Biochemist: The target is a SnoaL-like domain-containing protein from Actinomycetes: MTSDFVQNEAPAEAIRSLIARIAHAADEADVVTYSQLYTEDAVWEMTGSRPQLNSGLAEIQAATRARRASGTSGPGTETRHLASCIDVTVDSPAEARAESSWQFYSDTTTAPRLTTIGRYHDRFRRVDGRWLLAHRTITIG

The starting nanobody is: QLQLVESGGGLVQAGGSMRLSCAASRNIDFLLMGWHRQAPGKQRELVAKINNRITDYADSVKGRFTISRDNTKNTVYLQMNSLKVEDTAVYYCAAEQQFDFRPYWGQGTQVTVSS

Here is the predicted structure of the unmutated complex.
């Protein structure tokens, strides 16, 4: 029975790596590659003064394309997502949660400027042997 | 750089109507777009703002002004009805990126309401 405790450490490390991969993809990947880090039924939402809700992968992809087109984030926009202070809770072999800090920078190659600090409230699900982001709630401040 | 160009200002009699337009040089889907105004001797004040989720108005214009947008043309409109002399001001289009609260401003367009 002792080996069962060690197996829970591997999911936490996979979740931390996934959070980093999502941050890199938000700035650097095409929309298809970025969206593959989400479950098909994922929810992405932002609360507070600039609320947004995207339910399901099609809406997440559409929002990501629009952020690319508006210059909000993505390849060529000179932006950077940083995730830090990551606190992972593994609830079962197939479900996990994390709380983390988010910093967003603009003008990264000229005069880097911190534009937003917030928090990620994340839920993850394991699908076909892979951990994916199932729900992200972003709060500002 | 995001650029904003206002049009539609001018002279109008009190009680009349006028429509302002703001053309953006990029997609506006997730931008917070707005109209502000500055009357002589006053500070610039918010008139109306819009994004995908919210529409909001200053109390002084509620029921008379309508902000709207056409994302296919990257354009935001301000329909101003029942105009009053106190609506006389330079009207500015503003935009904020979703993750950046620093506004981009247009050059402004004069609206003059005569009695």
């Amino acid at each position: 029975m002792t080996s069962d405790f060690v197996q829970n450490e591997a999911p936490a490390e996979a979740i931390r790596s996934l959070i980093a991969r999502i941050a890199h993809a938000a700035d650097e990947a095409d929309v298809v590659t970025y969206s593959q880090l989400y479950t098909e039924d994922a929810v992405w939402e932002m609360t507070g003064s600039r609320p947004q809700l995207n339910s399901g992968l099609a809406e997440i992809q559409a929002a990501t394309r629009a952020r690319r087109a508006s210059g909000t984030s993505g390849p060529g926009t000179e932006t950077r997502h940083l995730a830090s202070c990551i606190d992972v809770t593994v609830d079962s072999p197939a479900e996990a949660r994390a709380e983390s800090s988010w910093q967003f920078y603009s003008d990264t190659t000229t005069a880097p400027r911190l534009t937003t600090i917030g928090r990620y409230h994340d839920r993850f699900r394991r699908v076909d042997g892979r951990w994916l982001l199932a729900h992200r709630t972003i709060t500002i401040g | 750089q995001l650029q904003l160009v206002e049009s539609g200002g001018g002279l109008v009699q009190a009680g009349g109507s006028m429509r302002l337009s703001c053309a953006a040089s990029r997609n506006i889907d997730f931008l917070l777009m707005g109209w502000h105004r500055q009357a002589p001797g006053k500070q610039r004040e918010l008139v109306a703002k819009i994004n995908n989720r919210i529409t909001d108005y200053a109390d002084s214009v509620k029921g008379r002004f309508t902000i709207s947008r056409d994302n296919t043309k990257n354009t935001v409109y301000l329909q101003m009805n029942s105009l009053k002399v106190e609506d006389t001001a330079v009207y500015y289009c503003a935009a904020e990126q979703q993750f950046d609260f620093r506004p981009y401003w247009g050059q402004g367009t004069q609206v003059t309401v005569s009695s």

Structural biologist: All the structures and effects on binding we discuss are computed, not measured.

Biochemist: Numbering sequentially along each chain, the first trial is R53I+F99Y in the binder. Stronger or weaker binding?

Structural biologist: Weaker, by prediction. In CDR2, Ile53 keeps the arginine's contacts with target Pro51 and Gln52 and adds Leu53. In CDR3, Phe99 sits in a largely hydrophobic pocket formed by target Trp44, Met46, Arg67, Thr72, Trp102 and Phe104, with its backbone hydrogen-bonded to Thr115 and Thr116. Tyrosine trades Thr72 for target His81 and loses the Thr115 bond. Its hydroxyl may fit poorly, but either substitution could be responsible.

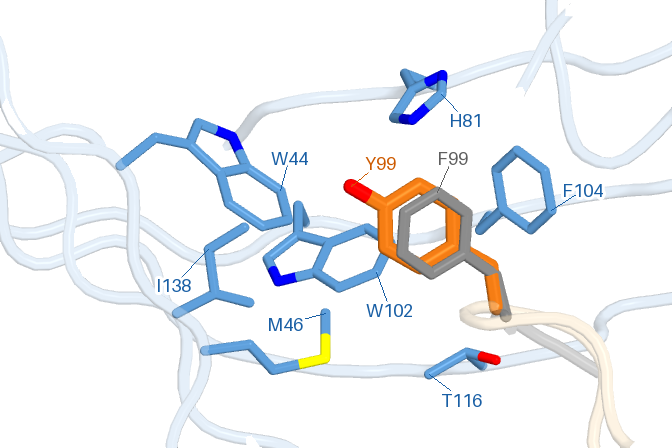
F99Y among target Trp44, Met46, His81, Trp102 and Phe104, with the old side chain gray, the new one orange and target residues blue. These views use one predicted model apiece and draw its polar contacts as dashes; the description keeps to bonds found in a majority of the models.

Biochemist: Does R53L+E96Q damage binding?

Structural biologist: It does; predicted binding suffers. Binder Arg53 lies against target Pro51 and Gln52, while Glu96 in CDR3 forms a salt bridge with target Arg50. The variant cannot be placed reliably. Neutral glutamine could not keep that charge pairing, which is one possible cause.

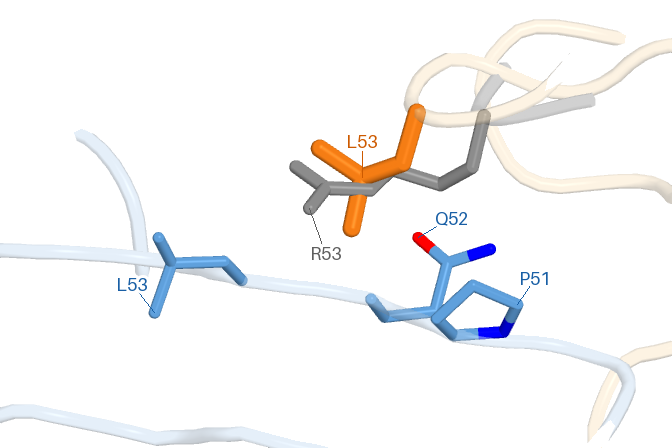
R53L beside target Pro51, Gln52 and Leu53.

Biochemist: Should Q97Y bind worse than the working design, which is still the starting sequence?

Structural biologist: Yes, far worse in the prediction. Gln97 in CDR3 hydrogen-bonds to target Thr72 and the Ser70 backbone, and its own backbone bonds to target Arg50. Tyrosine's position is uncertain, but its rigid ring may be too bulky beside this target loop.

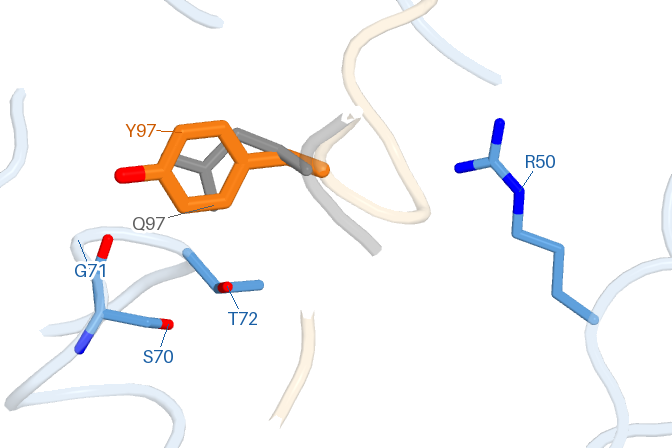
Q97Y laid onto the earlier pose, near target Arg50, Ser70, Gly71 and Thr72.

Biochemist: How would you describe the impact of F99M?

Structural biologist: Strongly negative, the prediction suggests. No dependable binding geometry emerges. Methionine is hydrophobic but flexible, so I infer that the pocket around target Trp44, Trp102 and Phe104 prefers the broad, flat ring of binder Phe99.

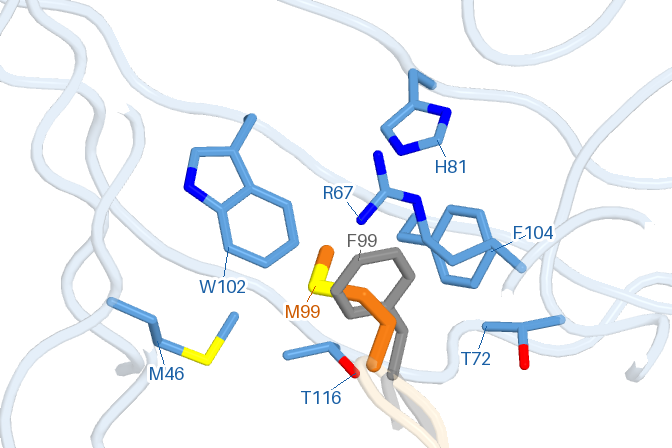
F99M with target Met46, Arg67, Trp102 and Phe104.

Biochemist: Which word fits binding with F101Q, stronger or weaker?

Structural biologist: Weaker, by a large computed margin. Phe101 in CDR3 rests against target Arg50, and aromatic rings pair well with arginine's flat, charged end. Losing that pairing may be the cost, though the variant's contacts are unresolved.

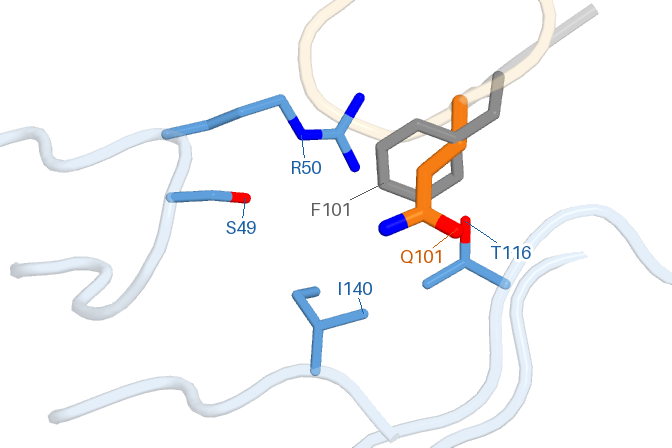
F101Q near target Ser49, Arg50, Thr116 and Ile140.

Biochemist: Is N27Q+F30K harmful to binding?

Structural biologist: It is; modelled binding suffers badly. In CDR1, Asn27 touches Ala69 and Ser70 on a target helix, while Phe30 covers that helix's Ala63 and Ala66, along with target Gln52. A charged lysine seems a poor partner for alanines, but with paired substitutions and no trustworthy structure, I cannot assign the blame.

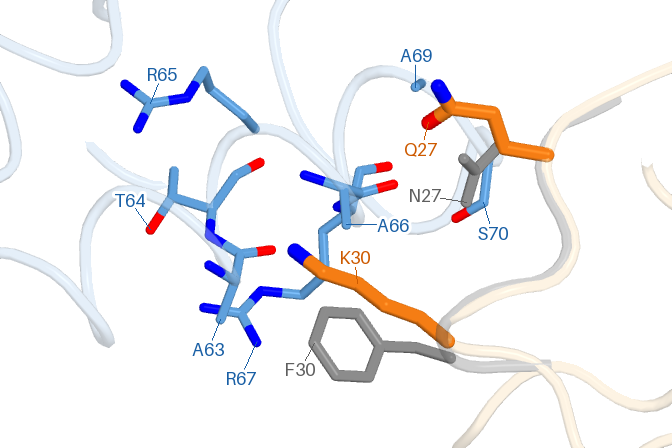
N27Q+F30K laid onto the earlier pose, along target Ala63, Ala66, Ala69 and Ser70.

Biochemist: Would you expect Q98L+F99V to fall behind the working design?

Structural biologist: Yes, it is predicted to bind far worse. Binder Gln98 hydrogen-bonds to target Gln52, which a leucine side chain cannot do, and valine would fill much less of the pocket than Phe99. Either could matter, and the new arrangement is unclear.

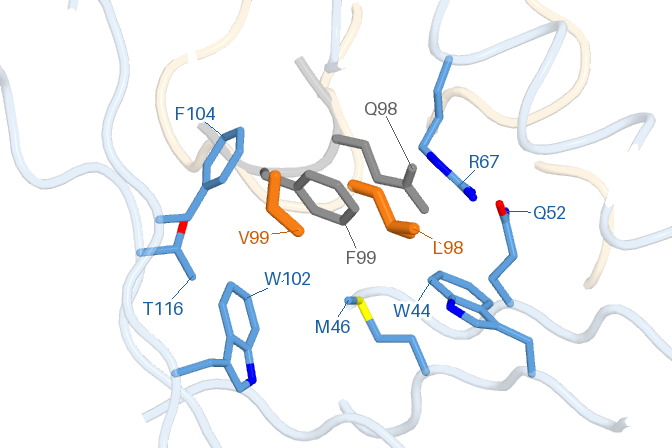
Q98L+F99V among target Trp44, Met46, Gln52, Trp102 and Phe104.

Biochemist: What is the impact of Q98F alone?

Structural biologist: Very negative, according to the prediction. The complex is too uncertain to read, but phenylalanine lacks the amide for bonding to target Gln52, and it might crowd the pocket's edge next to binder Phe99.

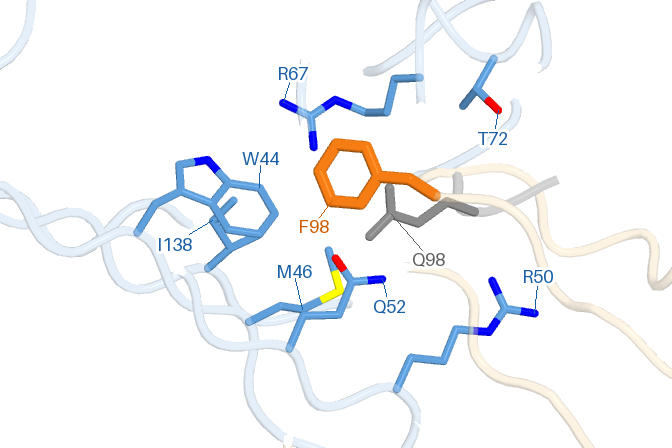
Q98F near target Trp44, Met46, Arg50, Gln52 and Arg67.

Biochemist: And F30Y: stronger or weaker?

Structural biologist: Stronger, as modelled, so it becomes the working design. Binder Tyr30 covers target Gln52, Ala63 and Ala66 just as phenylalanine does. The ring is preserved and a hydroxyl added, but these unchanged contacts do not explain the gain.

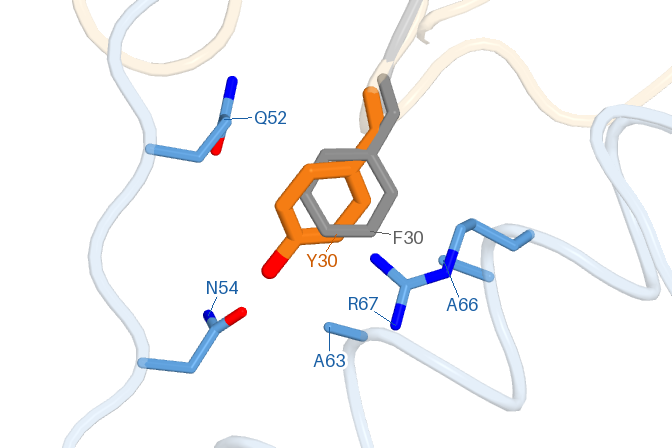
F30Y beside target Gln52, Asn54, Ala63 and Ala66.

Biochemist: With Tyr30 in place, does Q97L damage binding?

Structural biologist: It doesn't; predicted binding is stable, and the working design keeps Gln97. Leucine gives up glutamine's hydrogen bonds and only grazes target Ser70, Gly71 and Thr72. Elsewhere some packing is lost, while binder Asn51 gains a bond to the target Pro51 backbone. Glutamine's bonds therefore seem dispensable, or their loss is offset.

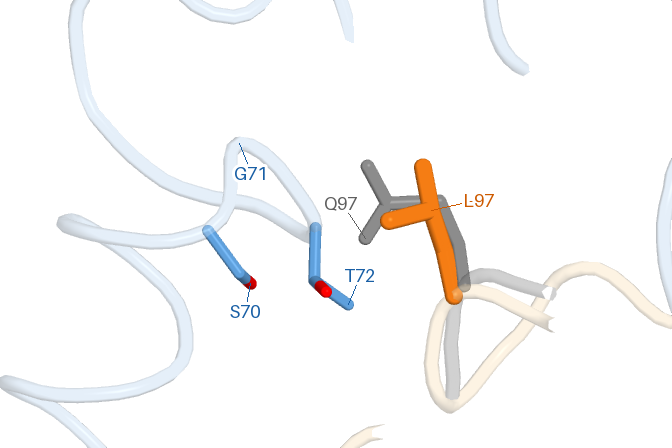
Q97L next to target Ser70, Gly71 and Thr72.

Biochemist: Should N27Y+Q97K bind worse than the working design?

Structural biologist: No, it is expected to bind better, and both substitutions carry forward. Binder Tyr27 lies on target Ala66 and Ala69, where asparagine meets Ala69 and Ser70. Binder Lys97 replaces glutamine's bonds with one to the target Gly71 backbone and rests along Gly71 and Thr72. Binder Asp29 and Glu96 lose their packing on target Ala66 and Arg50, respectively. A ring plausibly suits the alanine patch, and a flexible amine the loop backbone, but neither earns separate credit.

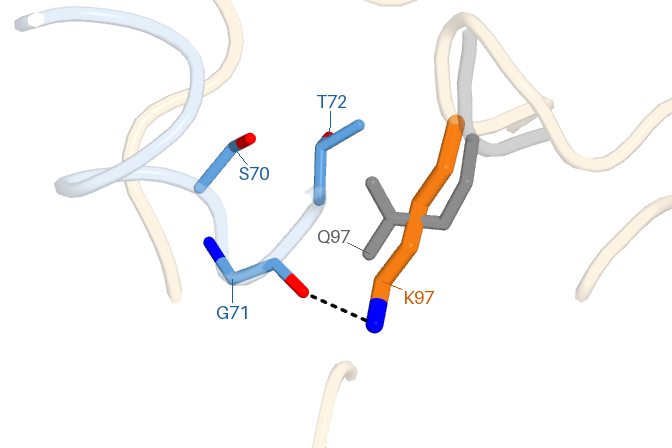
Q97K next to target Ser70, Gly71 and Thr72.

Biochemist: How does Q98I affect binding?

Structural biologist: Negatively, in the prediction, so Gln98 stays. In this working design it touches target Met46 and hydrogen-bonds to Arg67. Isoleucine contacts target Met46 and Gln52 but loses that bond, and its neighbors' new contacts with target Arg50 apparently do not compensate. Together with the leucine and phenylalanine variants, this suggests a preference for a polar side chain here.

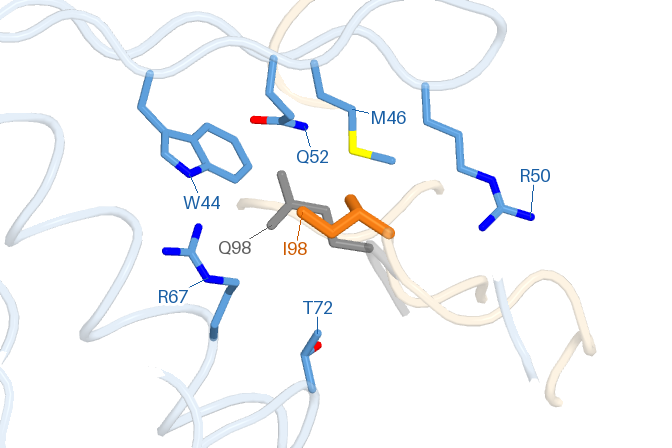
Q98I among target Met46, Arg50, Gln52 and Arg67.

Biochemist: Is binding stronger or weaker with N51Y?

Structural biologist: Predicted to be stronger, and it joins the working design. Asn51 in CDR2 only brushes target Gln52, whereas tyrosine lies against target Arg50 and Pro51 and hydrogen-bonds to their backbone. The backbones of binder Lys97 and Gln98 also gain bonds to Arg50. Target Gln52 gains a bond from Gln98 while losing contact with binder Asn52 and Arg53. Tyrosine's longer reach probably helps secure the target's Arg50 loop.

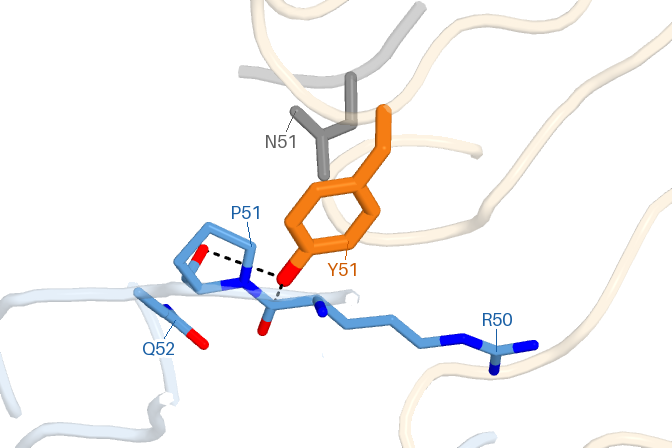
N51Y beside target Arg50, Pro51 and Gln52.

Biochemist: Does K97H+F99Q hurt binding?

Structural biologist: It does; computed binding drops sharply. Histidine may not reach target Gly71 as binder Lys97 does, and glutamine offers the hydrophobic pocket a polar amide in place of Phe99's ring. The earlier F99M result makes position 99 a suspect, but no credible structure separates the effects.

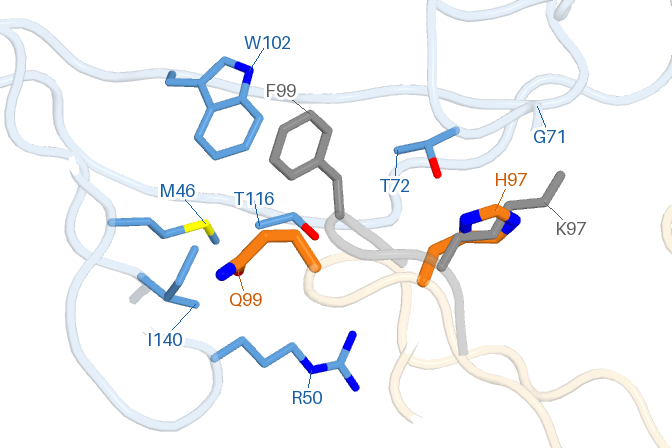
K97H+F99Q laid onto the earlier pose, near target Met46, Arg50, Gly71 and Trp102.

Biochemist: Would E96Y bind worse than the working design?

Structural biologist: Yes, far worse by prediction. Tyrosine cannot reproduce binder Glu96's salt bridge with target Arg50, and its own placement is undetermined. The earlier pair containing E96Q also removes this charge and fares worse, so the acid probably matters, though tyrosine's bulk could contribute.

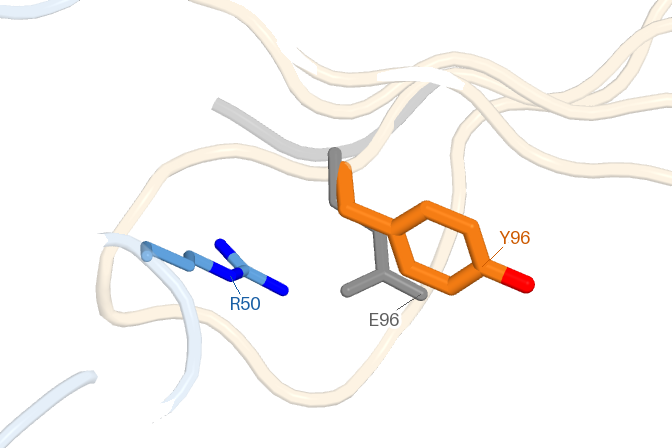
E96Y laid onto the earlier pose, beside target Arg50.

Biochemist: What impact do you expect from F99R?

Structural biologist: A severely negative one, as modelled. The nanobody finds no convincing position. Replacing its Phe99 with arginine would put a positive charge among hydrophobic target residues and near target Arg67, which is presumably costly.

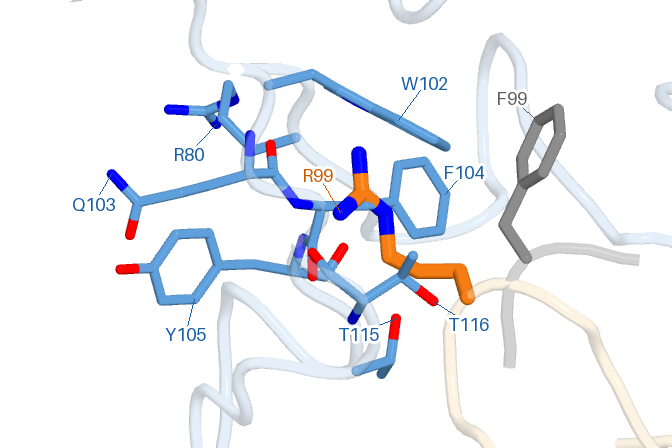
F99R laid onto the earlier pose, near target Trp102, Phe104, Thr115 and Thr116.

Biochemist: Stronger or weaker for Y51D+F99M?

Structural biologist: Much weaker, the prediction says. Binder Asp51 forms a salt bridge with target Arg50, but tyrosine's bonds to the target backbone disappear, as does binder Glu96's salt bridge. Binder Met99 keeps the backbone bonds and touches target Met46, Trp102 and Phe104, yet loses Trp44, Arg67 and Thr72. The pocket looks underfilled, and since F99M is very damaging alone, aspartate's share is unknown.

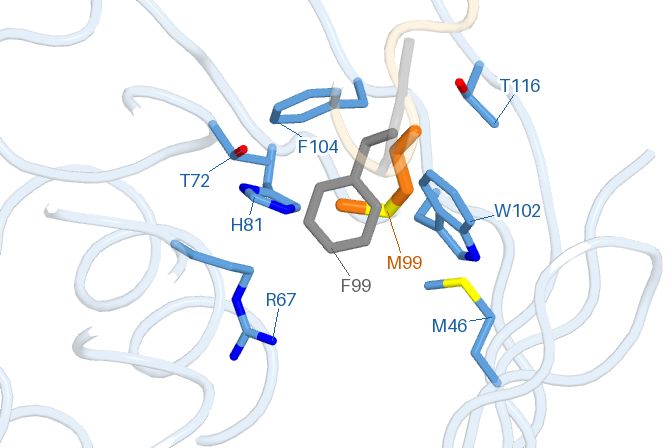
F99M among target Met46, Arg67, Thr72, Trp102 and Phe104.

Biochemist: Which design ranks highest overall?

Structural biologist: The one carrying N27Y+F30Y+N51Y+Q97K. It is predicted to bind far better than the start, with a confidently modelled interface: QLQLVESGGGLVQAGGSMRLSCAASRYIDYLLMGWHRQAPGKQRELVAKIYNRITDYADSVKGRFTISRDNTKNTVYLQMNSLKVEDTAVYYCAAEKQFDFRPYWGQGTQVTVSS

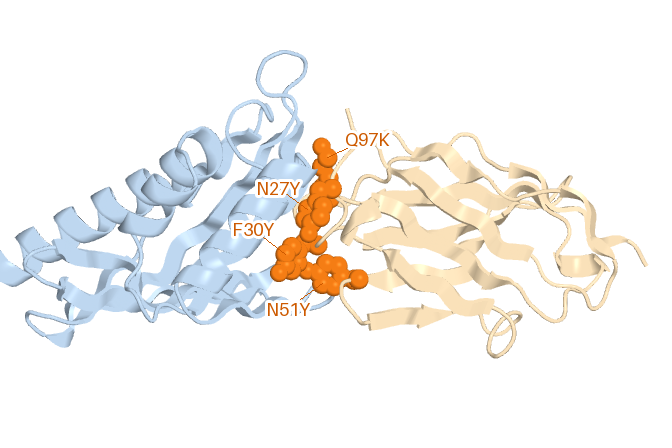
The whole final complex, with the target pale blue, the binder pale orange and side chains that differ from the start as orange spheres.

Biochemist: So what does this target want from a binder?

Structural biologist: The predictions favor phenylalanine at binder position 99, filling the pocket around target Trp44, Met46, Trp102 and Phe104. They also favor surrounding target Arg50 with an acid at binder position 96 and aromatic rings at 51 and 101, with Tyr51 reaching the target backbone. Binder Asp100 and Arg102 form salt bridges with target Arg113 and Asp107, though no trial tests them.

Along the target's alanine-rich helix and the loop after it, the favored binder residues are Tyr30 and, as a pair, Tyr27 and Lys97. Position 98 does best with a hydrogen-bonding glutamine. The predictions argue against replacing Phe99, removing the charge at 96 or the ring at 101, making 98 hydrophobic, or putting tyrosine at 97.